# An antibody Fv against human barrier-to-autointegration factor-like protein

Our starting design is an antibody Fv that rests loops from its heavy chain (HC) and light chain (LC) on human barrier-to-autointegration factor-like protein.

The starting design: VH: QVQLVQSGAEVKKPGASVKVSCKAFGYTFTDYYMHWVRQAPGQGLEWVGWIYPYDGDTNYAQKFQGRVTMTRDTSISTAYMELSRLRSDDTAVYYCARGLHSSSPMDGIGYWGQGTMVTVSS VL: DIQMTQSPSSVSASVGDRVTIACRASQSVYNYLNWYQQRPGKAPQLLIYAATSLQSGVPSRFSGSGSGTDFTLTINSLQPEDFATYYCQQSFSRPWTFGGGTKLEIK

The target: MDNMSPRLRAFLSEPIGEKDVCWVDGISHELAINLVTKGINKAYILLGQFLLMHKNEAEFQRWLICCFGATECEAQQTSHCLKEWCACFL

Computed backbone of the complex, before any changes:
Amino acid sequence: MDNMSPRLRAFLSEPIGEKDVCWVDGISHELAINLVTKGINKAYILLGQFLLMHKNEAEFQRWLICCFGATECEAQQTSHCLKEWCACFL
Amino acid sequence: QVQLVQSGAEVKKPGASVKVSCKAFGYTFTDYYMHWVRQAPGQGLEWVGWIYPYDGDTNYAQKFQGRVTMTRDTSISTAYMELSRLRSDDTAVYYCARGLHSSSPMDGIGYWGQGTMVTVSS
Amino acid sequence: DIQMTQSPSSVSASVGDRVTIACRASQSVYNYLNWYQQRPGKAPQLLIYAATSLQSGVPSRFSGSGSGTDFTLTINSLQPEDFATYYCQQSFSRPWTFGGGTKLEIK
């Protein structure tokens, strides 16, 4: 999308590195708190889970909603961000 | 270089409102959270809230909820904080300050304006 | 609200000394802990973010350590320009809160 959010654009512009989980597009402040509390504090951990689910967006979204209280919108944005990152770097 | 330039000092009576402006230079205004932090004379720092200029989303500390409004004008790269129903204990220097990293609300506060003294006295 | 307690409230030291400032959070803030320097009459400046990461342009004599609830700012080889008040601040949970400050005075 030509009008991609600043967050998505920034995330896609470089390797994942040691980025904090809150850098992933779709991760609101409240969702970030829930993730960090359960040990998911780095973007690469979230990417790892997405990859373990074979890039299945629906399964990943359900996991975020059920386990961390993501909204449907947040879950969709997050899986899209990770999928786009995979397309750019993998 | 990143620079935040705030409006000048204000003297107000209790019950009035004040609106402080913060003009941003040297970066893409919409990409970073803008925080507002105040400091009463001789006291420490107190977070008031933030605005995300991209979409105008705001979060305020509960003690200011209902009295503070943060807005922005992206065409002139300027953020605003308005505080209403002023009390003498609102006397403070008010800082606008940009988040450290693009689009992150949980960062340190990387770049600060020069501050705006707001004095509330009867 | 997460309370941030700094100690000491003030410290006197000489140029060349090593100074440590402690910050304790009332509950875990993980590594979402930042340190600021405020020189008299000036706006605060970020020194350390994410508990241990040195902000660009900050001298290497400054370092941060700790995680969870207990954090330390260390200044090695104190310089005259380090006269300032230092604040810790958590960015984990709203409202974002600051410690009460530590005033560093040179003897």
């Amino acid at each position: 999308m030509d009008n991609m959010s600043p967050r998505l654009r920034a995330f896609l512009s470089e390797p994942i590195g040691e980025k904090d989980v809150c850098w992933v597009d779709g991760i609101s402040h409240e969702l970030a708190i829930n993730l960090v509390t359960k040990g998911i504090n780095k973007a690469y951990i979230l990417l790892g889970q997405f990859l373990l689910m074979h890039k299945n967006e629906a399964e990943f979204q359900r996991w975020l909603i059920c386990c961390f209280g993501a909204t449907e919108c947040e879950a969709q944005q997050t899986s899209h961000c990770l999928k786009e990152w995979c397309a750019c770097f993998l | 270089q990143v620079q935040l330039v705030q409006s000048g000092a204000e003297v107000k009576k209790p019950g009035a409102s004040v609106k402080v402006s913060c003009k941003a230079f040297g970066y893409t205004f919409t990409d970073y959270y803008m925080h507002w932090v105040r400091q009463a004379p001789g006291q420490g720092l107190e977070w008031v809230g933030w605005i995300y200029p991209y979409d105008g989303d705001t979060n305020y500390a509960q003690k200011f909820q209902g009295r503070v409004t943060m807005t922005r004008d992206t065409s002139i790269s300027t953020a605003y904080m308005e505080l209403s129903r002023l009390r003498s204990d609102d006397t403070a220097v008010y800082y606008c300050a940009r988040g450290l990293h693009s689009s992150s609300p949980m960062d340190g506060i990387g770049y600060w304006g020069q501050g705006t003294m707001v004095t509330v006295s009867s | 609200d997460i309370q941030m307690t700094q100690s000491p409230s003030s410290v006197s030291a000489s140029v060349g000394d090593r100074v440590t400032i402690a910050c304790r959070a009332s509950q875990s803030v993980y590594n979402y802990l930042n340190w600021y320097q405020q020189r008299p009459g000036k706006a605060p400046q970020l020194l350390i973010y994410a508990a241990t990461s040195l902000q660009s342009g900050v001298p290497s004599r400054f370092s941060g350590s700790g995680s969870g609830t207990d954090f330390t700012l260390t200044i090695n080889s104190l310089q005259p320009e380090d006269f300032a008040t230092y604040y810790c601040q958590q960015s984990f949970s709203r409202p974002w809160t600051f410690g009460g400050g530590t005033k560093l005075e040179i003897k």

Numbering runs sequentially along each chain, and residues without HC or LC belong to the target. The structures and binding effects are model predictions, so experiments might show something different.

HC Asp31 and HC Tyr54 sit against Pro6. In CDR-H3, HC His101 meets Trp23, HC Ser103 meets Arg7, and HC Met106 lies against Cys22 and His29. LC Tyr30, LC Tyr32 and LC Phe92 gather around Val36, while LC Arg94 reaches His29 and Glu30.

## 1. HC Ser102Val/Pro105Phe

The HC Ser102Val/Pro105Phe variant's predicted grip is far tighter than before, making it the current lead. Valine nestles against Pro6 and Ala10, which serine only grazed. Proline merely brushed Arg7, whereas phenylalanine covers Cys22, Ser28 and His29. Burying nonpolar surface probably helps, though this step cannot divide the credit.

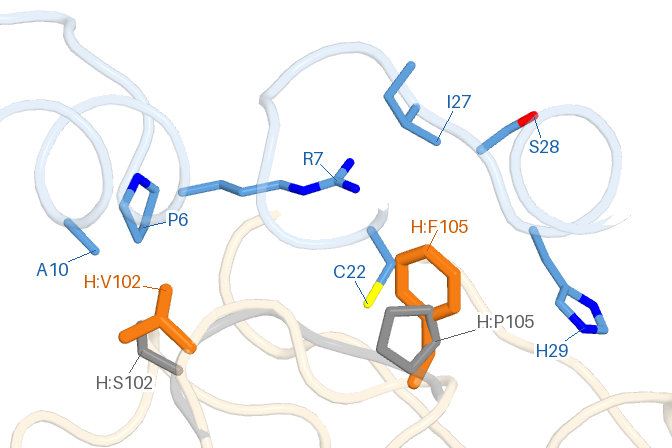
HC Ser102Val/Pro105Phe near target Pro6, Ala10, Cys22 and His29, with old side chains gray, new ones orange and target residues blue. Here and below, any dashes link polar atoms that lie close in one sampled model; the text follows the consensus of the predictions, so the two can differ.

## 2. LC Arg94Lys

With LC Arg94Lys, the binder is predicted to grip about the same, so the lead stands. Lysine gives up arginine's hydrogen bond to His29 and hardly reaches that residue, suggesting the bond is dispensable.

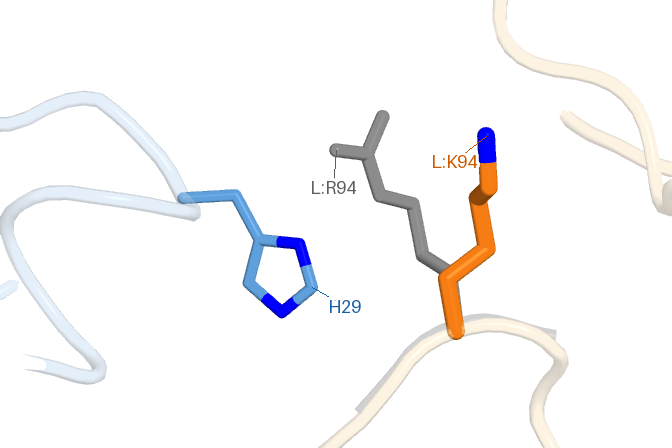
LC Arg94Lys beside target His29.

## 3. LC Trp96Asp

For LC Trp96Asp, the computed verdict is an equivalent binder, and we keep tryptophan. Its ring leans on His29, while the short aspartate makes no lasting contact, apparently at little cost.

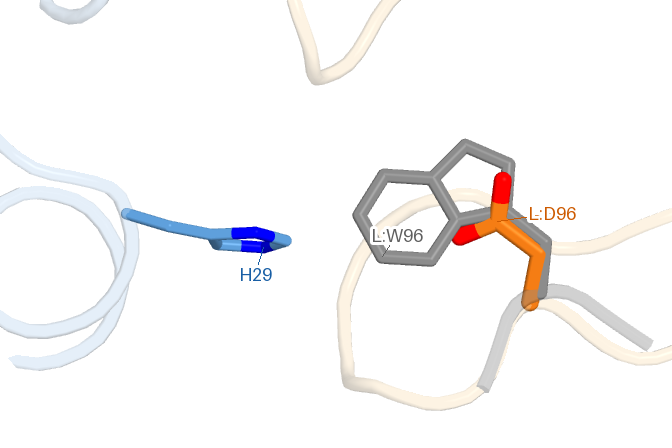
LC Trp96Asp beside target His29.

## 4. HC His101Asn

For HC His101Asn, predicted affinity stays level with the current lead, and histidine remains. Either side chain rests on Trp23. Elsewhere, HC Trp50 reaches His29 and HC Tyr54 bonds to the Asn3 backbone, without evident benefit.

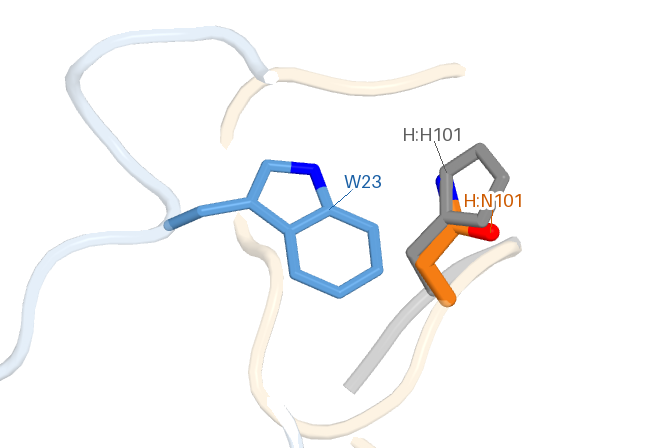
HC His101Asn beside target Trp23.

## 5. HC Gly99Ala/Phe105Pro

The modelled affinity of HC Gly99Ala/Phe105Pro comes out behind the current lead, so we drop both. Proline keeps Cys22 and His29 but loses Ser28, and HC 99 has no steady contact either way. Both changes restrict the backbone, so loop shape may be responsible.

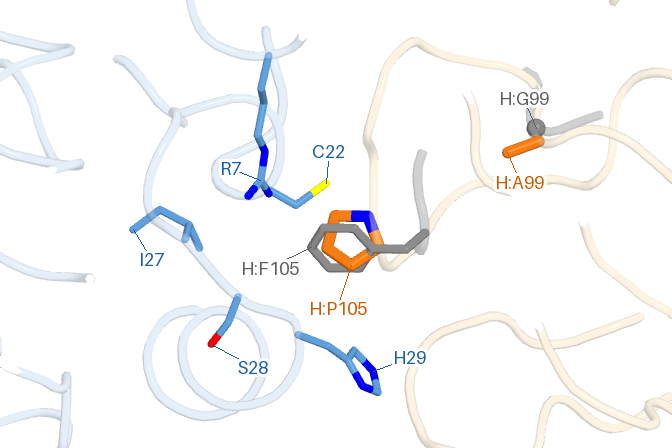
HC Gly99Ala/Phe105Pro with target Cys22, Ser28 and His29.

## 6. HC Ser103Ala and LC Arg94Lys/Trp96Tyr

Now the binder takes HC Ser103Ala and LC Arg94Lys/Trp96Tyr. A slight predicted enhancement follows, and all three carry forward. Alanine still meets Arg7, both LC positions still meet His29, and this time lysine keeps the hydrogen bond. These contacts don't explain the gain.

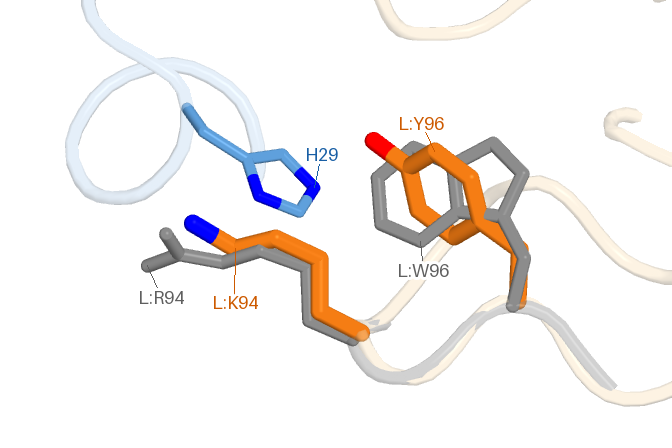
LC Arg94Lys/Trp96Tyr around target His29.

## 7. HC His101Asn/Val102Ser and LC Lys94Arg

With HC His101Asn/Val102Ser and LC Lys94Arg, the modelled grip is looser, and the lead holds. Asparagine stays on Trp23 and arginine adds a salt bridge to Glu30, but serine only skims Pro6 and Ala10. Since swaps at the other two positions mattered little alone, losing valine is the likeliest cause.

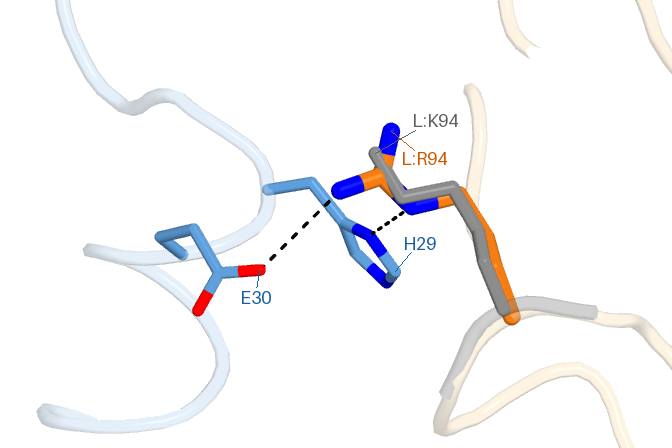
LC Lys94Arg with target His29 and Glu30.

## 8. LC Tyr32Arg

With LC Tyr32Arg, the expected grip is about the same, and tyrosine stays. Its hydrogen bond to Asp20 and its packing against Asp20 and Val36 give way to a salt bridge with Asp20. With other contacts also shifting, this looks like an even trade.

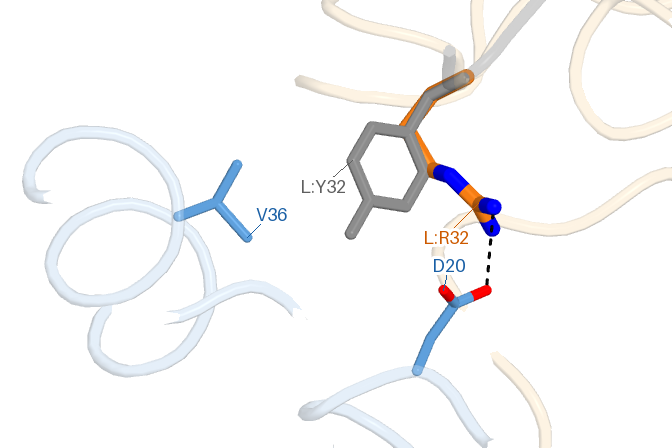
LC Tyr32Arg with target Asp20 and Val36.

## 9. HC Ser104Trp

For HC Ser104Trp, the predicted verdict is an impaired binder, so we keep serine. Serine scarcely reaches Cys22, while tryptophan spreads over Asp20, Cys22 and Trp23. But HC Met106 loses Cys22, so the bulky ring may be crowding its own loop.

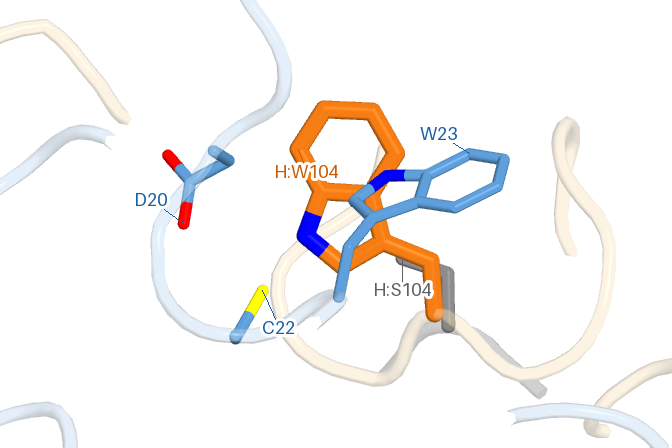
HC Ser104Trp with target Asp20, Cys22 and Trp23.

## 10. HC Ala103Ser/Asp107Val and LC Tyr96Leu

For HC Ala103Ser/Asp107Val and LC Tyr96Leu, computed affinity falls steeply, and none is kept. Serine adds a backbone hydrogen bond to Arg7, valine grazes Cys22 and Trp23, and leucine leaves His29. HC Phe105 also slips off Arg7 and Cys22. The aspartate had no steady target contact but may support the loop, a possibility this step cannot isolate.

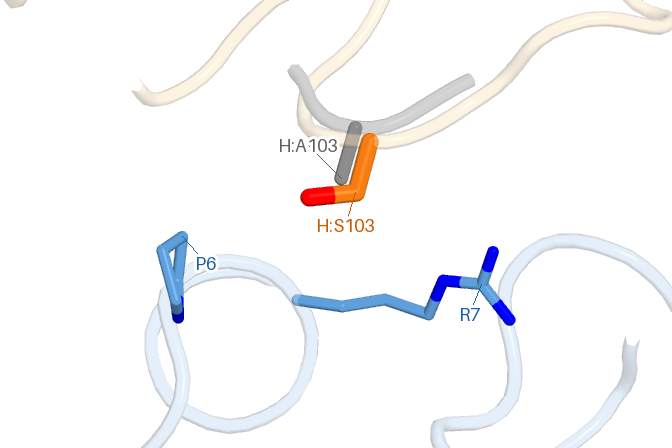
HC Ala103Ser with target Pro6 and Arg7.

## 11. HC Tyr52Ile/Tyr54Met and LC Tyr96Gln

The predicted affinity of HC Tyr52Ile/Tyr54Met with LC Tyr96Gln comes out behind, leaving the lead in place. Isoleucine loses a faint touch on Pro6 and Arg7, methionine holds Pro6 but not Ser5, and glutamine releases His29. Removing these broad rings together plausibly thins the interface.

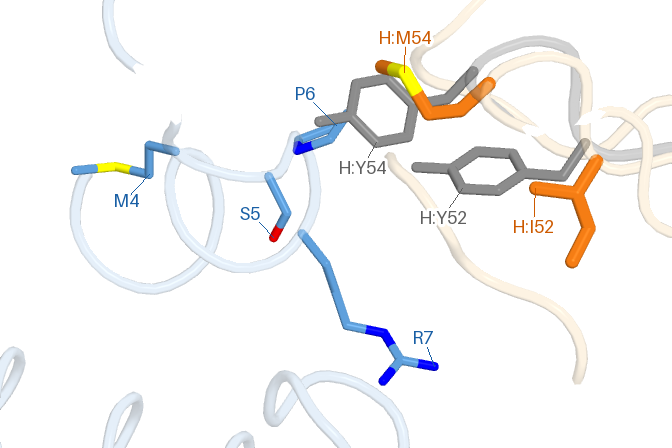
HC Tyr52Ile/Tyr54Met with target Ser5, Pro6 and Arg7.

## 12. LC Lys94Arg

The binder is changed by LC Lys94Arg alone, with no net effect on predicted binding, so lysine stays. Arginine preserves the His29 contacts and pairs with Glu30. That salt bridge may only repay the cost of taking its charges out of water.

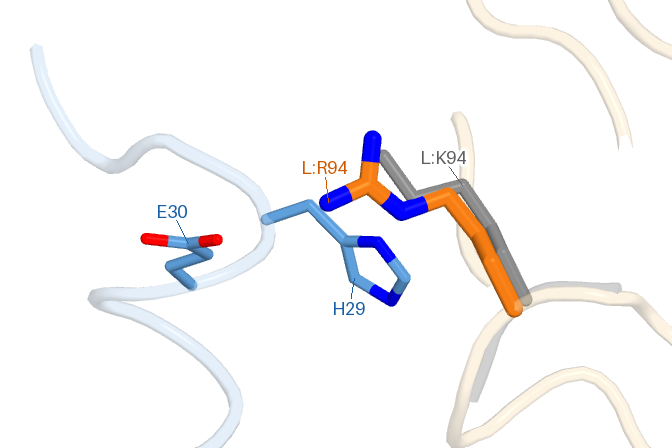
LC Lys94Arg beside target His29 and Glu30.

## 13. HC Tyr54Asn/Phe105His and LC Lys94Thr

The variant with HC Tyr54Asn/Phe105His and LC Lys94Thr has a far looser modelled grip and is set aside. Asparagine loses Ser5, histidine retains only His29, and threonine drops the hydrogen bond to His29. LC Tyr32 and LC Phe92 lose hydrogen bonds too, suggesting a disturbance across the site.

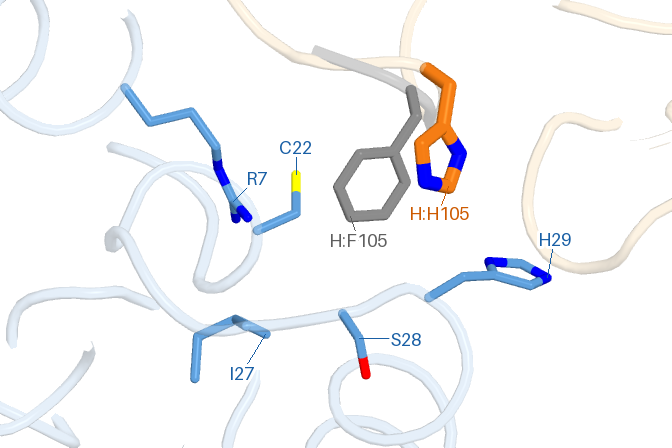
HC Phe105His with target Arg7, Cys22, Ser28 and His29.

## 14. LC Pro95Asp

With LC Pro95Asp, the binder is predicted to grip better, and it becomes the current lead. Neither residue has lasting contact with the target, although HC Ala103 now reaches Pro6. Direct contacts don't explain this, and the effect may pass through the shape of CDR-L3.

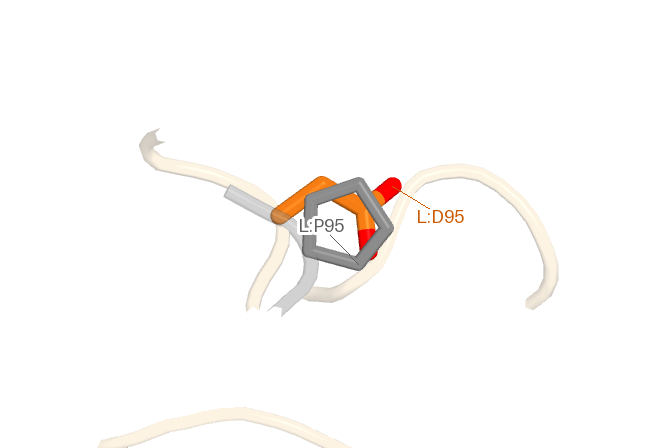
LC Pro95Asp, with no target residue close enough to draw.

## 15. HC Phe105His

For HC Phe105His alone, the computed verdict is an equivalent binder, and phenylalanine remains. Histidine keeps Ser28 and His29, exchanging the Cys22 contact for a hydrogen bond to the Ile27 backbone. A polar ring seems acceptable here.

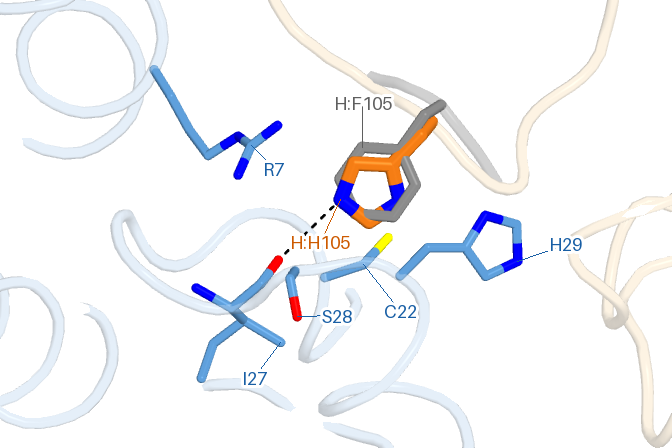
HC Phe105His with target Cys22, Ile27, Ser28 and His29.

## 16. HC Ala103Ser

For HC Ala103Ser, expected affinity stays level, so we keep alanine. Serine stays against Arg7 and bonds to its backbone but lets go of Pro6, and these effects may cancel.

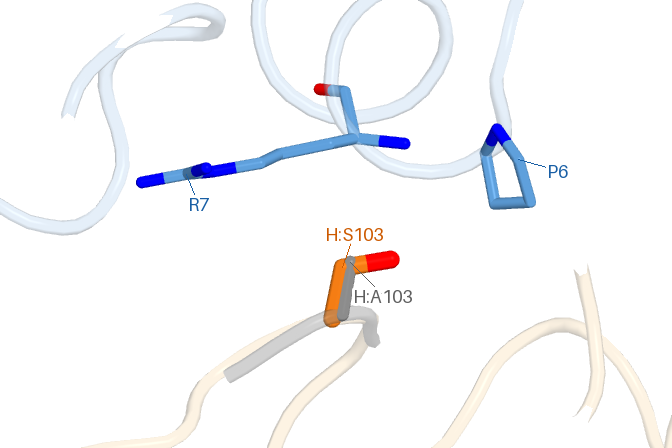
HC Ala103Ser beside target Pro6 and Arg7.

## 17. HC Tyr52Leu/Ala103Asp and LC Tyr32Arg

The modelled affinity of HC Tyr52Leu/Ala103Asp with LC Tyr32Arg trails the current lead, which we retain. Aspartate forms a salt bridge with Arg7, and arginine another with Asp20. However, both HC positions lose touch with Pro6, and LC 32 leaves Val36. The charge pairs apparently fail to replace the lost packing.

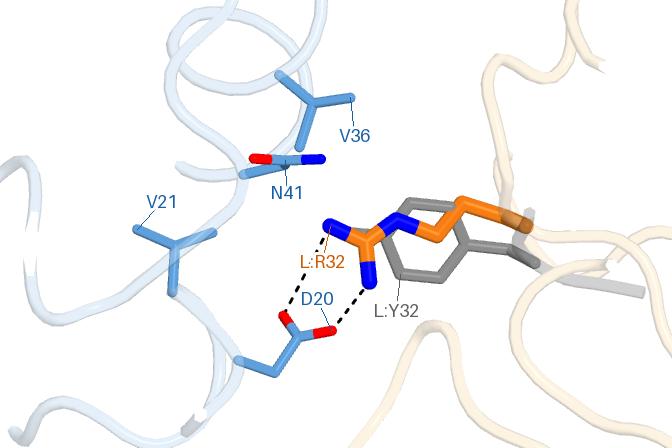
LC Tyr32Arg with target Asp20, Val21, Val36 and Asn41.

## 18. HC Val102Pro/Phe105Arg

The binder takes HC Val102Pro/Phe105Arg, and predicted binding is impaired, so neither carries forward. Proline leaves Pro6 and only brushes Ala10. Arginine bonds to the Ile27 backbone but loses Cys22 and His29 and brings positive charge near Arg7. Lost packing and repulsion could both contribute.

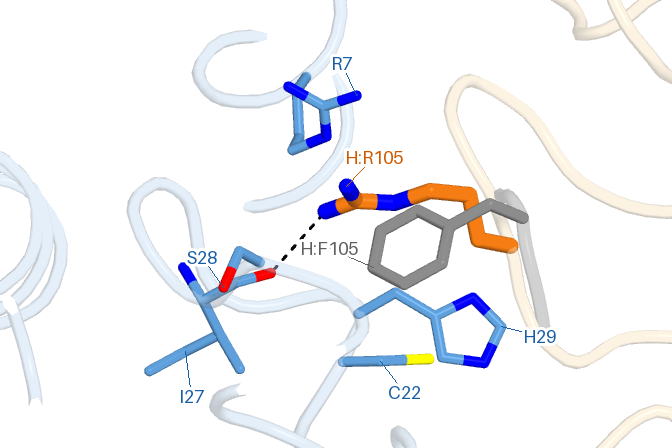
HC Phe105Arg with target Arg7, Cys22, Ile27 and His29.

## 19. HC Phe105Gly

The HC Phe105Gly variant's predicted grip is no tighter or looser, and the lead stands. The ring's contacts with Cys22, Ser28 and His29 dwindle to a faint touch on His29. Meanwhile, HC Thr30 and HC Tyr54 reach Met1, and the LC Ser93 backbone bonds to His29. Either these compensate, or the ring matters less than its contacts suggest.

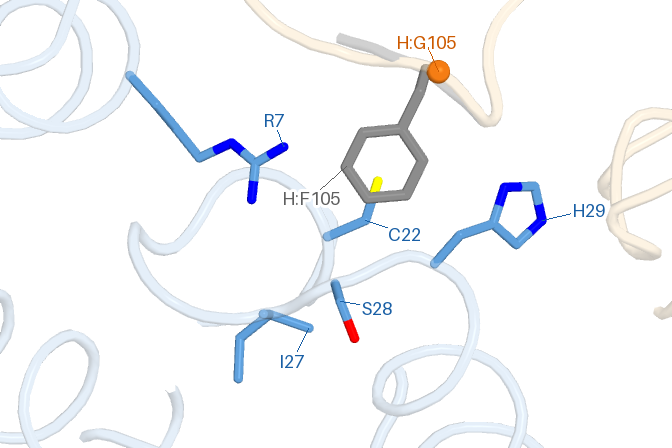
HC Phe105Gly with target Cys22, Ser28 and His29.

## What this target wants

The best design comes from step 14 and is predicted to bind far better than the start, with a confidently modelled interface. It carries HC Ser102Val/Ser103Ala/Pro105Phe and LC Arg94Lys/Pro95Asp/Trp96Tyr.

Its sequence: VH: QVQLVQSGAEVKKPGASVKVSCKAFGYTFTDYYMHWVRQAPGQGLEWVGWIYPYDGDTNYAQKFQGRVTMTRDTSISTAYMELSRLRSDDTAVYYCARGLHVASFMDGIGYWGQGTMVTVSS VL: DIQMTQSPSSVSASVGDRVTIACRASQSVYNYLNWYQQRPGKAPQLLIYAATSLQSGVPSRFSGSGSGTDFTLTINSLQPEDFATYYCQQSFSKDYTFGGGTKLEIK

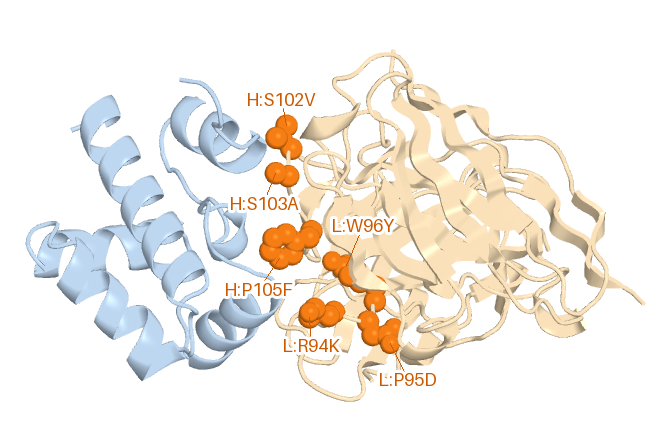
The final complex, with the target pale blue, the binder pale orange and side chains that differ from the start as orange spheres.

The predictions favor close packing on the target's Pro6 and Ala10, most likely through a compact hydrophobic residue such as valine at HC 102. Nearby, they support tyrosine at HC 54 and alanine or serine at HC 103. HC Met106 covers Cys22 and His29, and aromatics at LC 30, 32 and 92 cover Val36. Aspartate is favored over proline at LC 95, apparently indirectly.

Around His29 there is more freedom, at least one change at a time. HC 105 accepts phenylalanine, histidine or glycine, LC 94 takes lysine or arginine, and LC 96 can do without its ring.

The predictions argue against a bulky ring at HC 104 and, less certainly because the changes came in groups, against proline or arginine at HC 105, replacing HC Asp107, or stripping several tyrosines together. Added salt bridges bring no predicted gain in these steps, so the safer course is to preserve the packing.